The target is a THAP4-like heme-binding beta-barrel domain-containing protein from Nitrospirota.

Target sequence: MPSGIHRTLYTFFFLLILPLTTQAADLPDTSLTPLKFLVGEWKGADADGKAHKTTFTLSSGGTTLTEILTPPDSPPMTTLYYNDGDQLMLTHYCSLDNQPRMRAAPLKDGDKTITFSFVDATNLKNPTDVHMHQLSIEVKDHDHFTQTWTLSKAGKDVPKVFTFERVK

Starting nanobody, numbered sequentially along the chain: DVQLVESGGGLVQAGGSLRLSCAASGFTFSDESMYWGRQAPGKGREWVSGINPDGSSAAYASSVKGRFTISRDNAKNTLYLQMNNLKPEDTALYYCAKFYVTESGWDFYWGQGTQVTVSS

The predicted pose of the binder on its target:
């Protein structure tokens, strides 16, 4: 006999008041949303078995994704991913002591590859001087992705691929 | 041809000091950032320190910060690592390195290394 239905009316009225104050939204969707799954630690090895790693963290209230990439036997490099309106951007702080900026191509639903193309750089005296010119991120699944960092030397593309698996 | 030749390693007691040198040739030394790395027995290689082309900015791994000082003399094409307050865990083969680009890729070029052994 569910005669307790009349008693739930009192509880129902009280509960409606509380949810309105606790429904602060998650951080807004931004151009960074496709990259947010990268947050965490990642590891891999090259063909010679030399280890590399990268980490991604959110900062600045979730408006900046910070990557620390450590290539094999090499100093770490920092890349910041951020919004410029609806455009996804990065700034890379390179071991070459220059700072390329790049812009992602527009993404379509279901895209597995995000490609950032060169815009400009600080501390680059001539456009033909050595600098990172492109980054491609290929997502295989939630726990596997690759990065291809393409360097420009006198206008010639020189790529390097890093394959990563998620650190649990 | 690029050459990086390390020297100044040796046996030292804990708490002691050593100064490593790296003689560079085959490239314009003053145009390039330079690095030190090390490899302990049975472990992976790790970076230790780096310095920009004019020597105005340097960075260190947390394990050596405050004890090691990287420097360069561009007139002598020489990179240095001053190592103070040495510990047994600093025992390693120490290498200098530079960024290196070939027709098919980019990576770091490493010298052959100089051995540092720290006894207790």
């Amino acid at each position: 006999m569910p005669s307790g239905i009349h008693r739930t009316l009192y509880t129902f009225f009280f509960l409606l008041i509380l949810p309105l104050t606790t429904q602060a939204a998650d951080l807004p969707d931004t151009s960074l949303t496709p990259l947010k799954f990268l947050v965490g630690e990642w590891k891999g090895a090259d063909a010679d078995g030399k280890a590399h790693k990268t980490t991604f963290t959110l900062s600045s209230g979730g408006t900046t994704l910070t990557e620390i990439l450590t290539p094999p036997d090499s100093p770490p490099m920092t890349t910041l991913y951020y919004n410029d309106g609806d455009q996804l951007m990065l700034t890379h702080y390179c071991s070459l002591d220059n700072q390329p900026r790049m812009r992602a191509a527009p993404l379509k639903d279901g895209d597995k590859t995000i490609t950032f193309s060169f815009v400009d750089a600080t501390n680059l005296k001539n456009p033909t001087d050595v600098h990172m010119h492109q980054l491609s991120i290929e997502v295989k699944d939630h726990d596997h992705f690759t990065q291809t960092w393409t360097l420009s030397k006198a206008g010639k593309d020189v790529p390097k691929v890093f394959t990563f698996e998620r650190v649990k | 041809d690029v050459q990086l030749v390390e020297s100044g390693g040796g046996l030292v007691q804990a708490g002691g000091s050593l100064r490593l040198s790296c003689a560079a040739s085959g490239f314009t030394f003053s145009d390039e950032s330079m690095y030190w790395g090390r490899q302990a027995p049975g472990k992976g290689r790790e970076w230790v320190s780096g310095i920009n082309p004019d020597g105005s900015s340097a960075a260190y791994a947390s394990s050596v910060k405050g004890r090691f000082t990287i420097s360069r003399d561009n007139a002598k094409n020489t990179l240095y690592l001053q190592m103070n307050n040495l510990k047994p865990e600093d025992t390693a083969l120490y290498y200098c390195a530079k960024f290196y680009v070939t027709e098919s890729g980019w990576d770091f070029y490493w010298g052959q290394g100089t051995q540092v052994t720290v006894s207790s």

All structures and binding effects here are model predictions, so experiments could tell a different story.

## Candidate 1: W106L

We begin in the binder's CDR3 with W106L. The tryptophan lies against the target's Met132, Trp149, Leu151, Val158, Lys160 and Phe162, and hydrogen-bonds to the Trp149 backbone.

The change is predicted to impair binding, so we keep the starting sequence as the working design. No reliable binding arrangement emerges. Leucine is probably too small for this largely hydrophobic patch, and its side chain cannot hydrogen-bond.

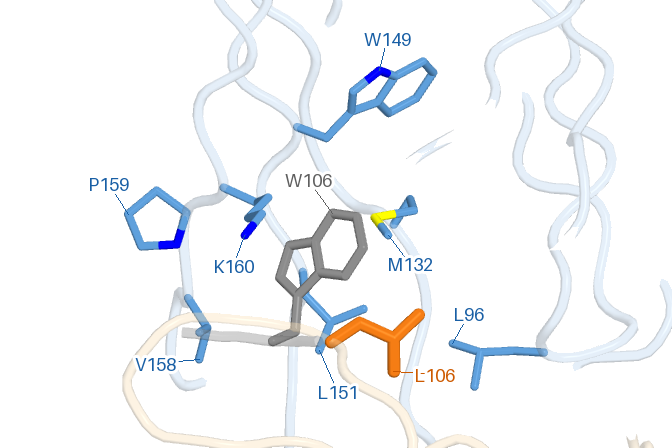
W106L near target Met132, Trp149 and Leu151, with the old side chain gray, the new one orange and target residues blue. Only one of the repeated predictions is pictured each time, with dashes for its possible hydrogen bonds; the text follows the consensus of the predictions, so the two can differ.

## Candidate 2: G105N

Next door, G105N gives a side chain to a glycine that only brushes target Val158 and Pro159.

This candidate ranks better and becomes the working design. Asn105 adds a light touch on target Lys160, while binder Glu103 gains a salt bridge to target Lys156. The benefit may come from how the loop settles.

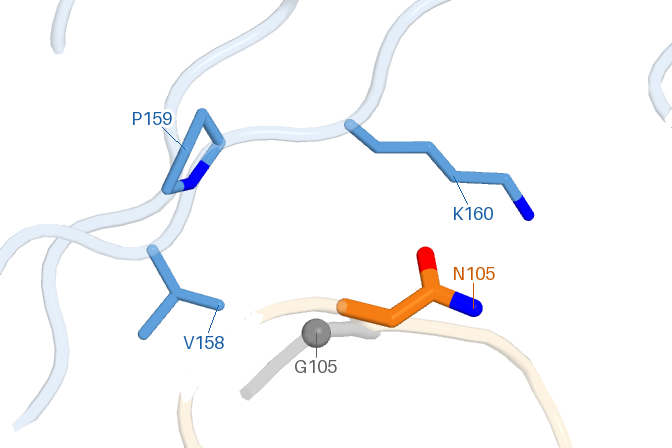
G105N beside target Val158, Pro159 and Lys160.

## Candidate 3: N105Q and W106Q

Now N105Q lengthens that lightly engaged asparagine, and W106Q replaces the tryptophan covering the target strands around Trp149.

The predicted effect is strongly negative, and we keep neither. The model cannot place the binder with confidence. Putting a polar amide against hydrophobic residues is a plausible cause, though this pair cannot separate the two changes.

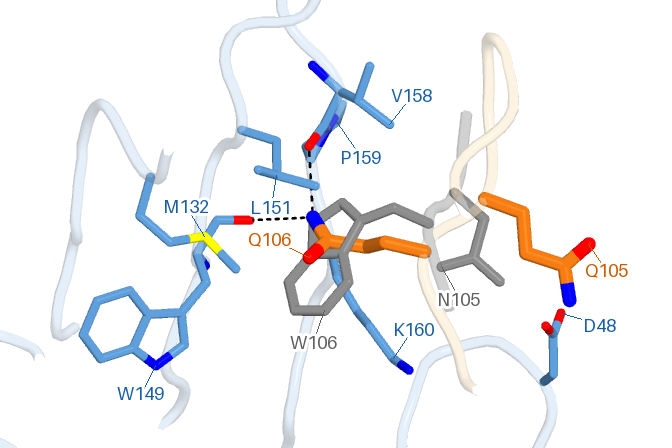
W106Q and N105Q near target Trp149, Val158 and Lys160.

## Candidate 4: V101Y and D107L

Staying in CDR3, V101Y enlarges a valine resting on target Leu151, Lys153 and Val158, while D107L removes a salt bridge to target Lys160.

By the model, this candidate is far more likely to bind, and both changes carry forward. Tyr101 meets target Val130, Leu151 and Lys153, and Leu107 just grazes Lys160. The binder's Asn105 now hydrogen-bonds to that lysine, and its Phe99 and Trp106 reach target Met132 and Met77, respectively. This broader packing may outweigh the lost salt bridges, which include that of binder Glu103.

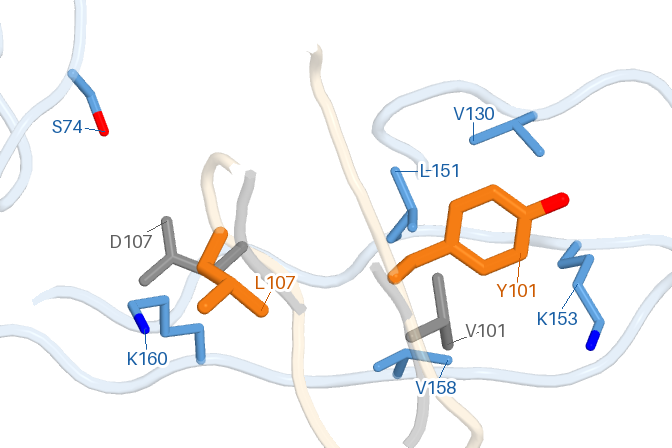
V101Y and D107L with target Val130, Leu151, Lys153 and Lys160.

## Candidate 5: S33F, S104K and W106Y

In CDR1, S33F replaces a serine skimming target Ser95 and Asp97. In CDR3, S104K replaces one skimming target Val158 and Pro159, and W106Y offers the Trp149 patch a different aromatic ring.

Together they rank far worse and are dropped. No dependable pose remains to inspect. Tyrosine may be a poor substitute for the larger indole, but either serine change could contribute.

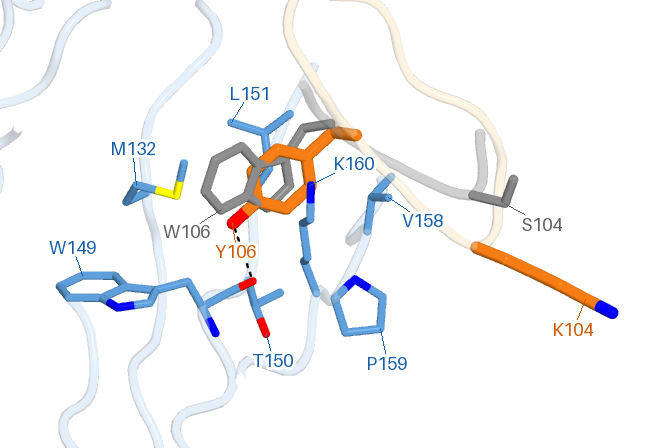
W106Y and S104K near target Trp149, Val158 and Pro159.

## Candidate 6: P53R and L107D

P53R alters a CDR2 proline in faint contact with target Asp97, and L107D restores aspartate where leucine grazes target Lys160.

The pair is predicted to impair binding, so the working design stands. Yet both new residues form salt bridges, Arg53 with Asp97 and Asp107 with Lys160. The cost may lie nearby: binder Asn105 loses its hydrogen bond, and binder Trp106 leaves target Met77.

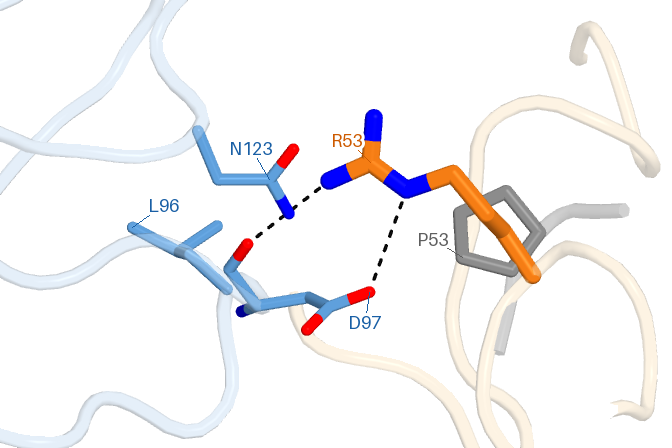
P53R beside target Leu96, Asp97 and Asn123.

## Candidate 7: F99L and L107D

Here L107D, beside target Lys160, comes with F99L, which shrinks a CDR3 phenylalanine lying on target Leu96, Met132 and Leu151.

The predicted effect is negative, and we set both aside. The binder shifts, Leu99 trades target Met132 for Val130, and binder Tyr35 lets go of target Pro75 and Ser95. Asp107 regains its salt bridge. The phenyl ring may help seat the binder, although its role is not isolated.

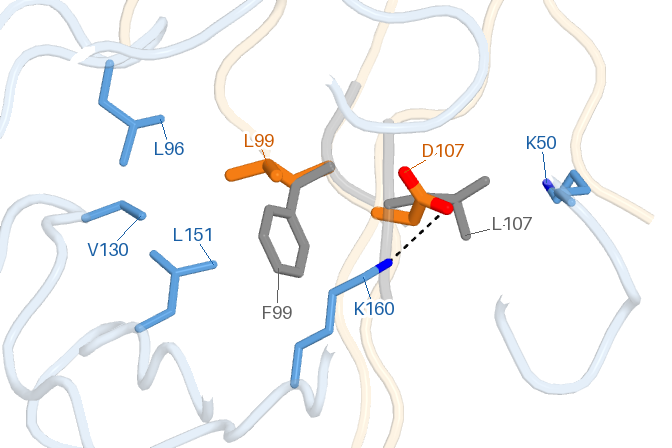
F99L and L107D near target Leu96, Leu151 and Lys160, with the old binder laid onto the new pose.

## Candidate 8: S33D and Y101F

S33D puts a charge where serine lightly meets target Ser95 and Asp97. Y101F removes the hydroxyl from the ring against target Val130, Leu151 and Lys153.

The model finds this candidate much less likely to bind, and neither change stays. Asp33 has no steady partner, Phe101 contacts target Lys153 and Val158, and binder Tyr35 and Phe99 lose contacts. Repulsion from target Asp97 or the repositioned ring could be responsible.

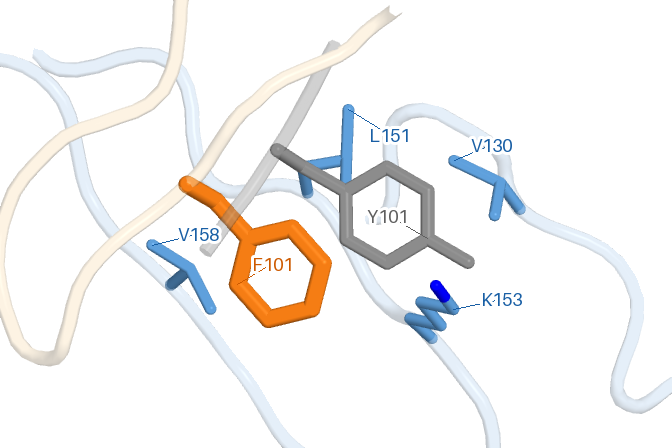
Y101F among target Val130, Leu151, Lys153 and Val158.

## Candidate 9: L107D

What does L107D do alone, replacing a leucine that hardly reaches target Lys160?

It ranks far worse, so leucine stays. Asp107 forms its salt bridge, but binder Asn105 loses its hydrogen bond to the same lysine. The two may compete, or stripping water from the carboxylate may cost more than the bridge returns. The earlier pairs containing L107D fall less far, so P53R and F99L need not be harmful themselves.

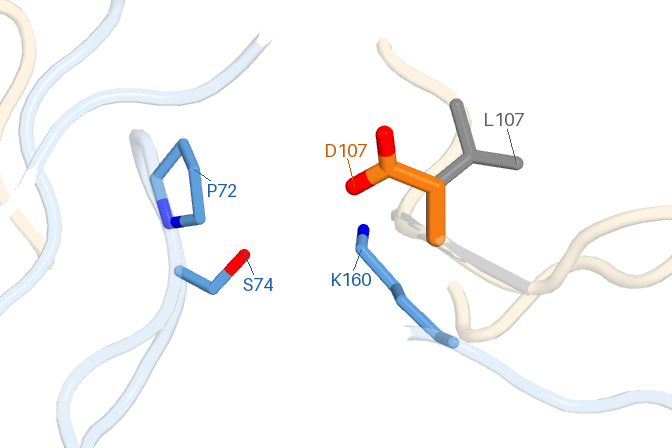
L107D with target Pro72, Ser74 and Lys160.

## Candidate 10: F99V and W106F

F99V and W106F shrink two CDR3 aromatics that share the target's Met132 and Leu151.

We see a large negative predicted effect and keep the originals. The binder's placement becomes uncertain. Both changes remove hydrophobic surface, and phenylalanine cannot hydrogen-bond to the backbone of target Trp149, so either may matter.

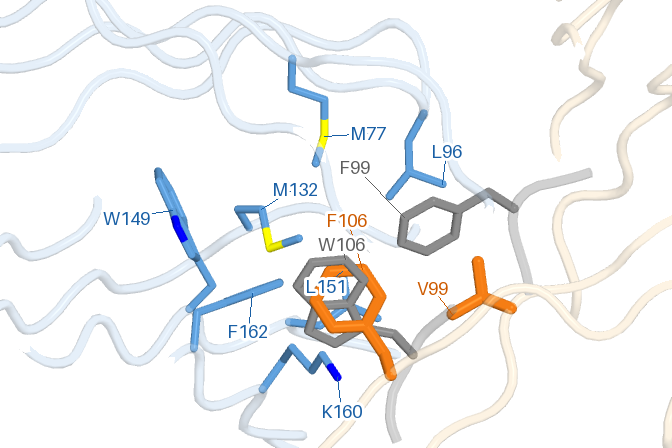
W106F and F99V near target Leu96, Met132, Trp149 and Leu151.

## Candidate 11: W106Q

Now take W106Q by itself. In the working design, this tryptophan spans the target patch that includes Met77, Trp149 and Phe162.

Glutamine is predicted to impair binding severely and is discarded. The model settles on no convincing pose. This time the loss belongs to one position, suggesting that a hydrogen-bond donor is not enough without the broad ring.

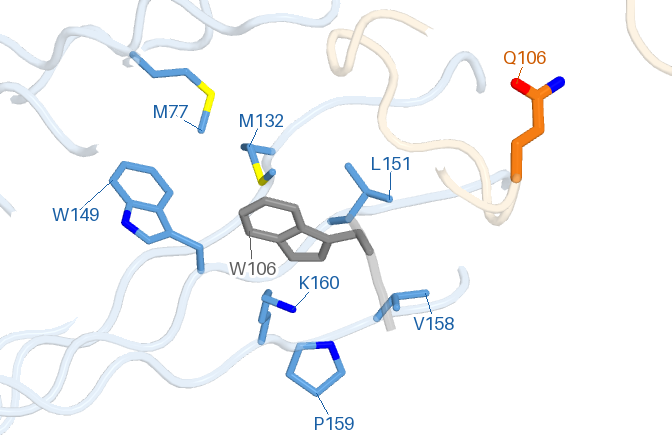
W106Q near target Met77, Met132 and Trp149, with the variant laid onto the earlier design's pose.

## Candidate 12: P53R, Y101V and N105D

P53R replaces the proline brushing target Asp97. Y101V removes the ring on target Val130, Leu151 and Lys153, and N105D makes the hydrogen-bond partner of target Lys160 acidic.

The combination is predicted to improve binding and becomes the working design. Asp105 forms a salt bridge with Lys160, Val101 regains its original contacts, and Arg53 only skims the target. Binder Asp31 pairs with target Lys125, and framework Trp47 hydrogen-bonds to the backbone of target Ser74. Position 105 may suit an acid better than 107 does, but no single change can take the credit.

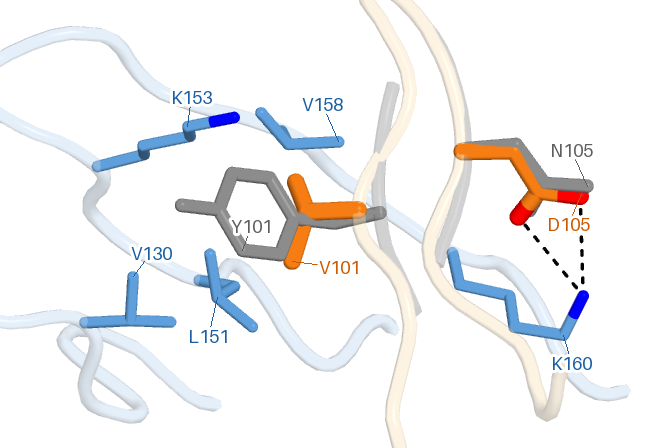
Y101V and N105D with target Leu151, Lys153, Val158 and Lys160.

## Candidate 13: S104F, D105N and F108D

S104F adds bulk where serine grazes target Val158 and Pro159, and D105N neutralizes the partner of target Lys160. F108D replaces a CDR3 ring resting on target Ser74, Pro75 and Ser95.

This set ranks far worse and is not kept. There is no trustworthy pose to read. Since asparagine at 105 is tolerated in earlier designs, suspicion falls mainly on the bulk at 104 or the charge at 108.

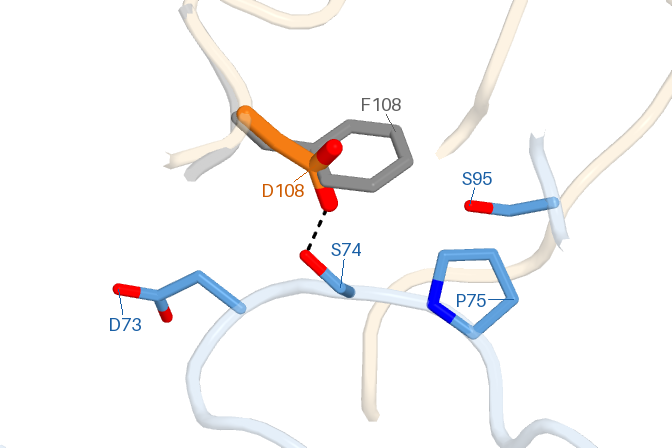
F108D beside target Asp73, Ser74, Pro75 and Ser95.

## Candidate 14: F99M, W106I and F108V

F99M, W106I and F108V exchange aromatic rings for other hydrophobic side chains, at contacts with target Leu96, Trp149 and Pro75, respectively.

Binding is far less likely, by the model, so the rings stay. No well-defined complex appears. Hydrophobicity alone seems insufficient, though losing the tryptophan could explain much of the drop.

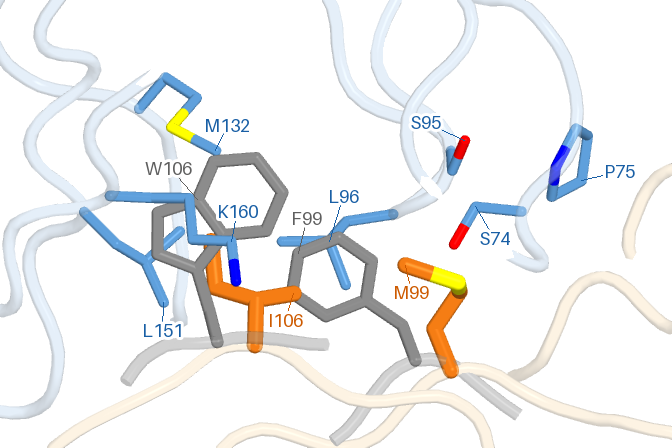
W106I and F99M near target Leu96, Met132 and Leu151.

## Candidate 15: F99L, V101Q and D105W

F99L trims the ring on target Leu96 and Met132, and V101Q puts an amide at the contact with target Leu151, Lys153 and Val158. D105W replaces the acid paired with target Lys160.

The predicted effect is sharply negative, leaving the working design unchanged. The binder shifts: Trp105 occupies much of Trp106's patch, and Trp106 meets target Cys94 and Ser95. Leu99 moves to target Pro75 and Ser95, while Gln101 scarcely engages. The neighboring tryptophans may compete for one site.

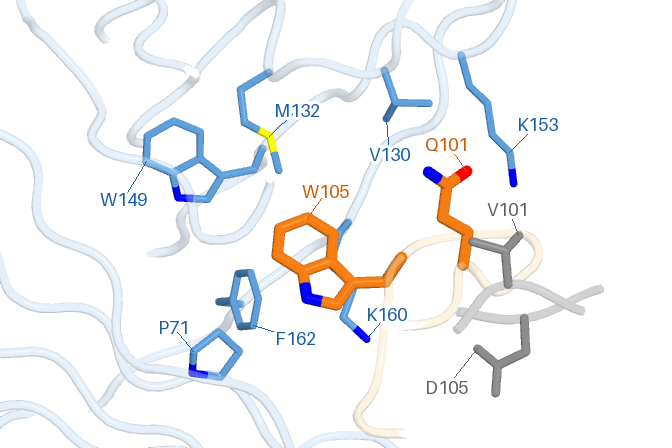
D105W and V101Q near target Trp149, Lys153 and Lys160, with the old binder laid onto the new pose.

## Candidate 16: Y35I and S104T

Y35I replaces a CDR1 tyrosine that rests on target Pro75 and hydrogen-bonds to the Ser95 backbone. S104T adds a methyl group to the serine brushing target Val158 and Pro159.

The candidate ranks about the same and is not adopted. Ile35 keeps the Pro75 contact without the hydrogen bond, and Thr104 stays peripheral. Binder Asp31 and Trp47 lose their recent gains, so the contacts do not readily explain the tie.

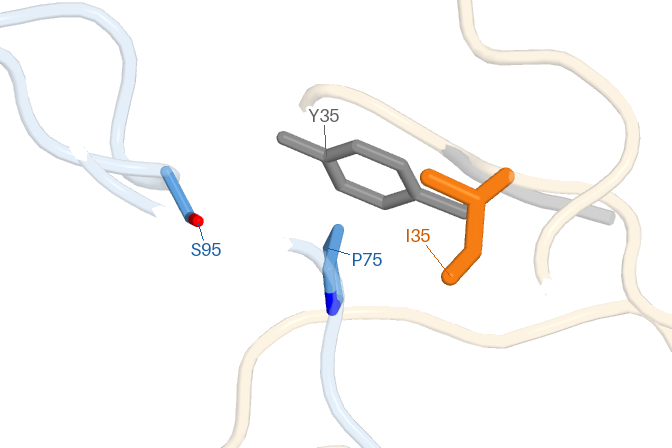
Y35I beside target Pro75 and Ser95.

## What the predictions favor

The best design overall is candidate 12, which carries P53R, G105D and D107L relative to the start and ranks far better than it.

Final sequence: DVQLVESGGGLVQAGGSLRLSCAASGFTFSDESMYWGRQAPGKGREWVSGINRDGSSAAYASSVKGRFTISRDNAKNTLYLQMNNLKPEDTALYYCAKFYVTESDWLFYWGQGTQVTVSS

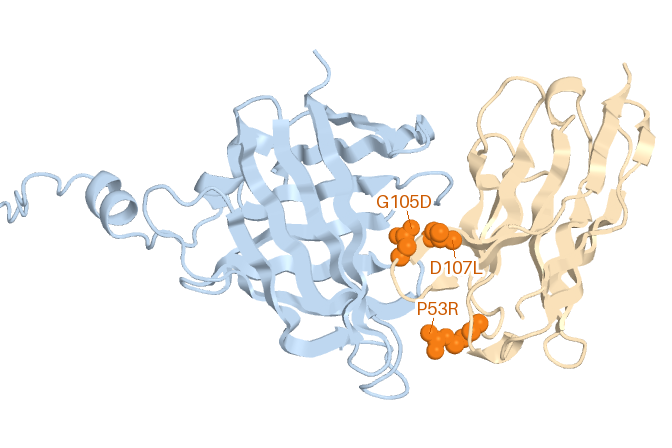
The final complex, with the target pale blue, the binder pale orange and side chains that differ from the start as orange spheres.

Above all, the predictions favor tryptophan at binder position 106, covering the target's hydrophobic strands and bonding to the Trp149 backbone. Every candidate replacing it ranks worse. Around it they favor aromatic Phe99 and Phe108, although neither is tested alone, and accept valine or tyrosine at 101.

Near target Lys160, the preferred arrangement is aspartate or asparagine at 105 with leucine at 107. The binder's Tyr35, Arg45, Trp47 and Trp110 meet the target loop from Asp73 to Pro75, supplying rings for packing and a positive charge for the aspartate. Isoleucine also appears tolerable at 35.

The predictions argue against stripping CDR3 of its aromatic rings, probably against large side chains at 104 and 105, and clearly against aspartate at 107, despite the salt bridge it makes.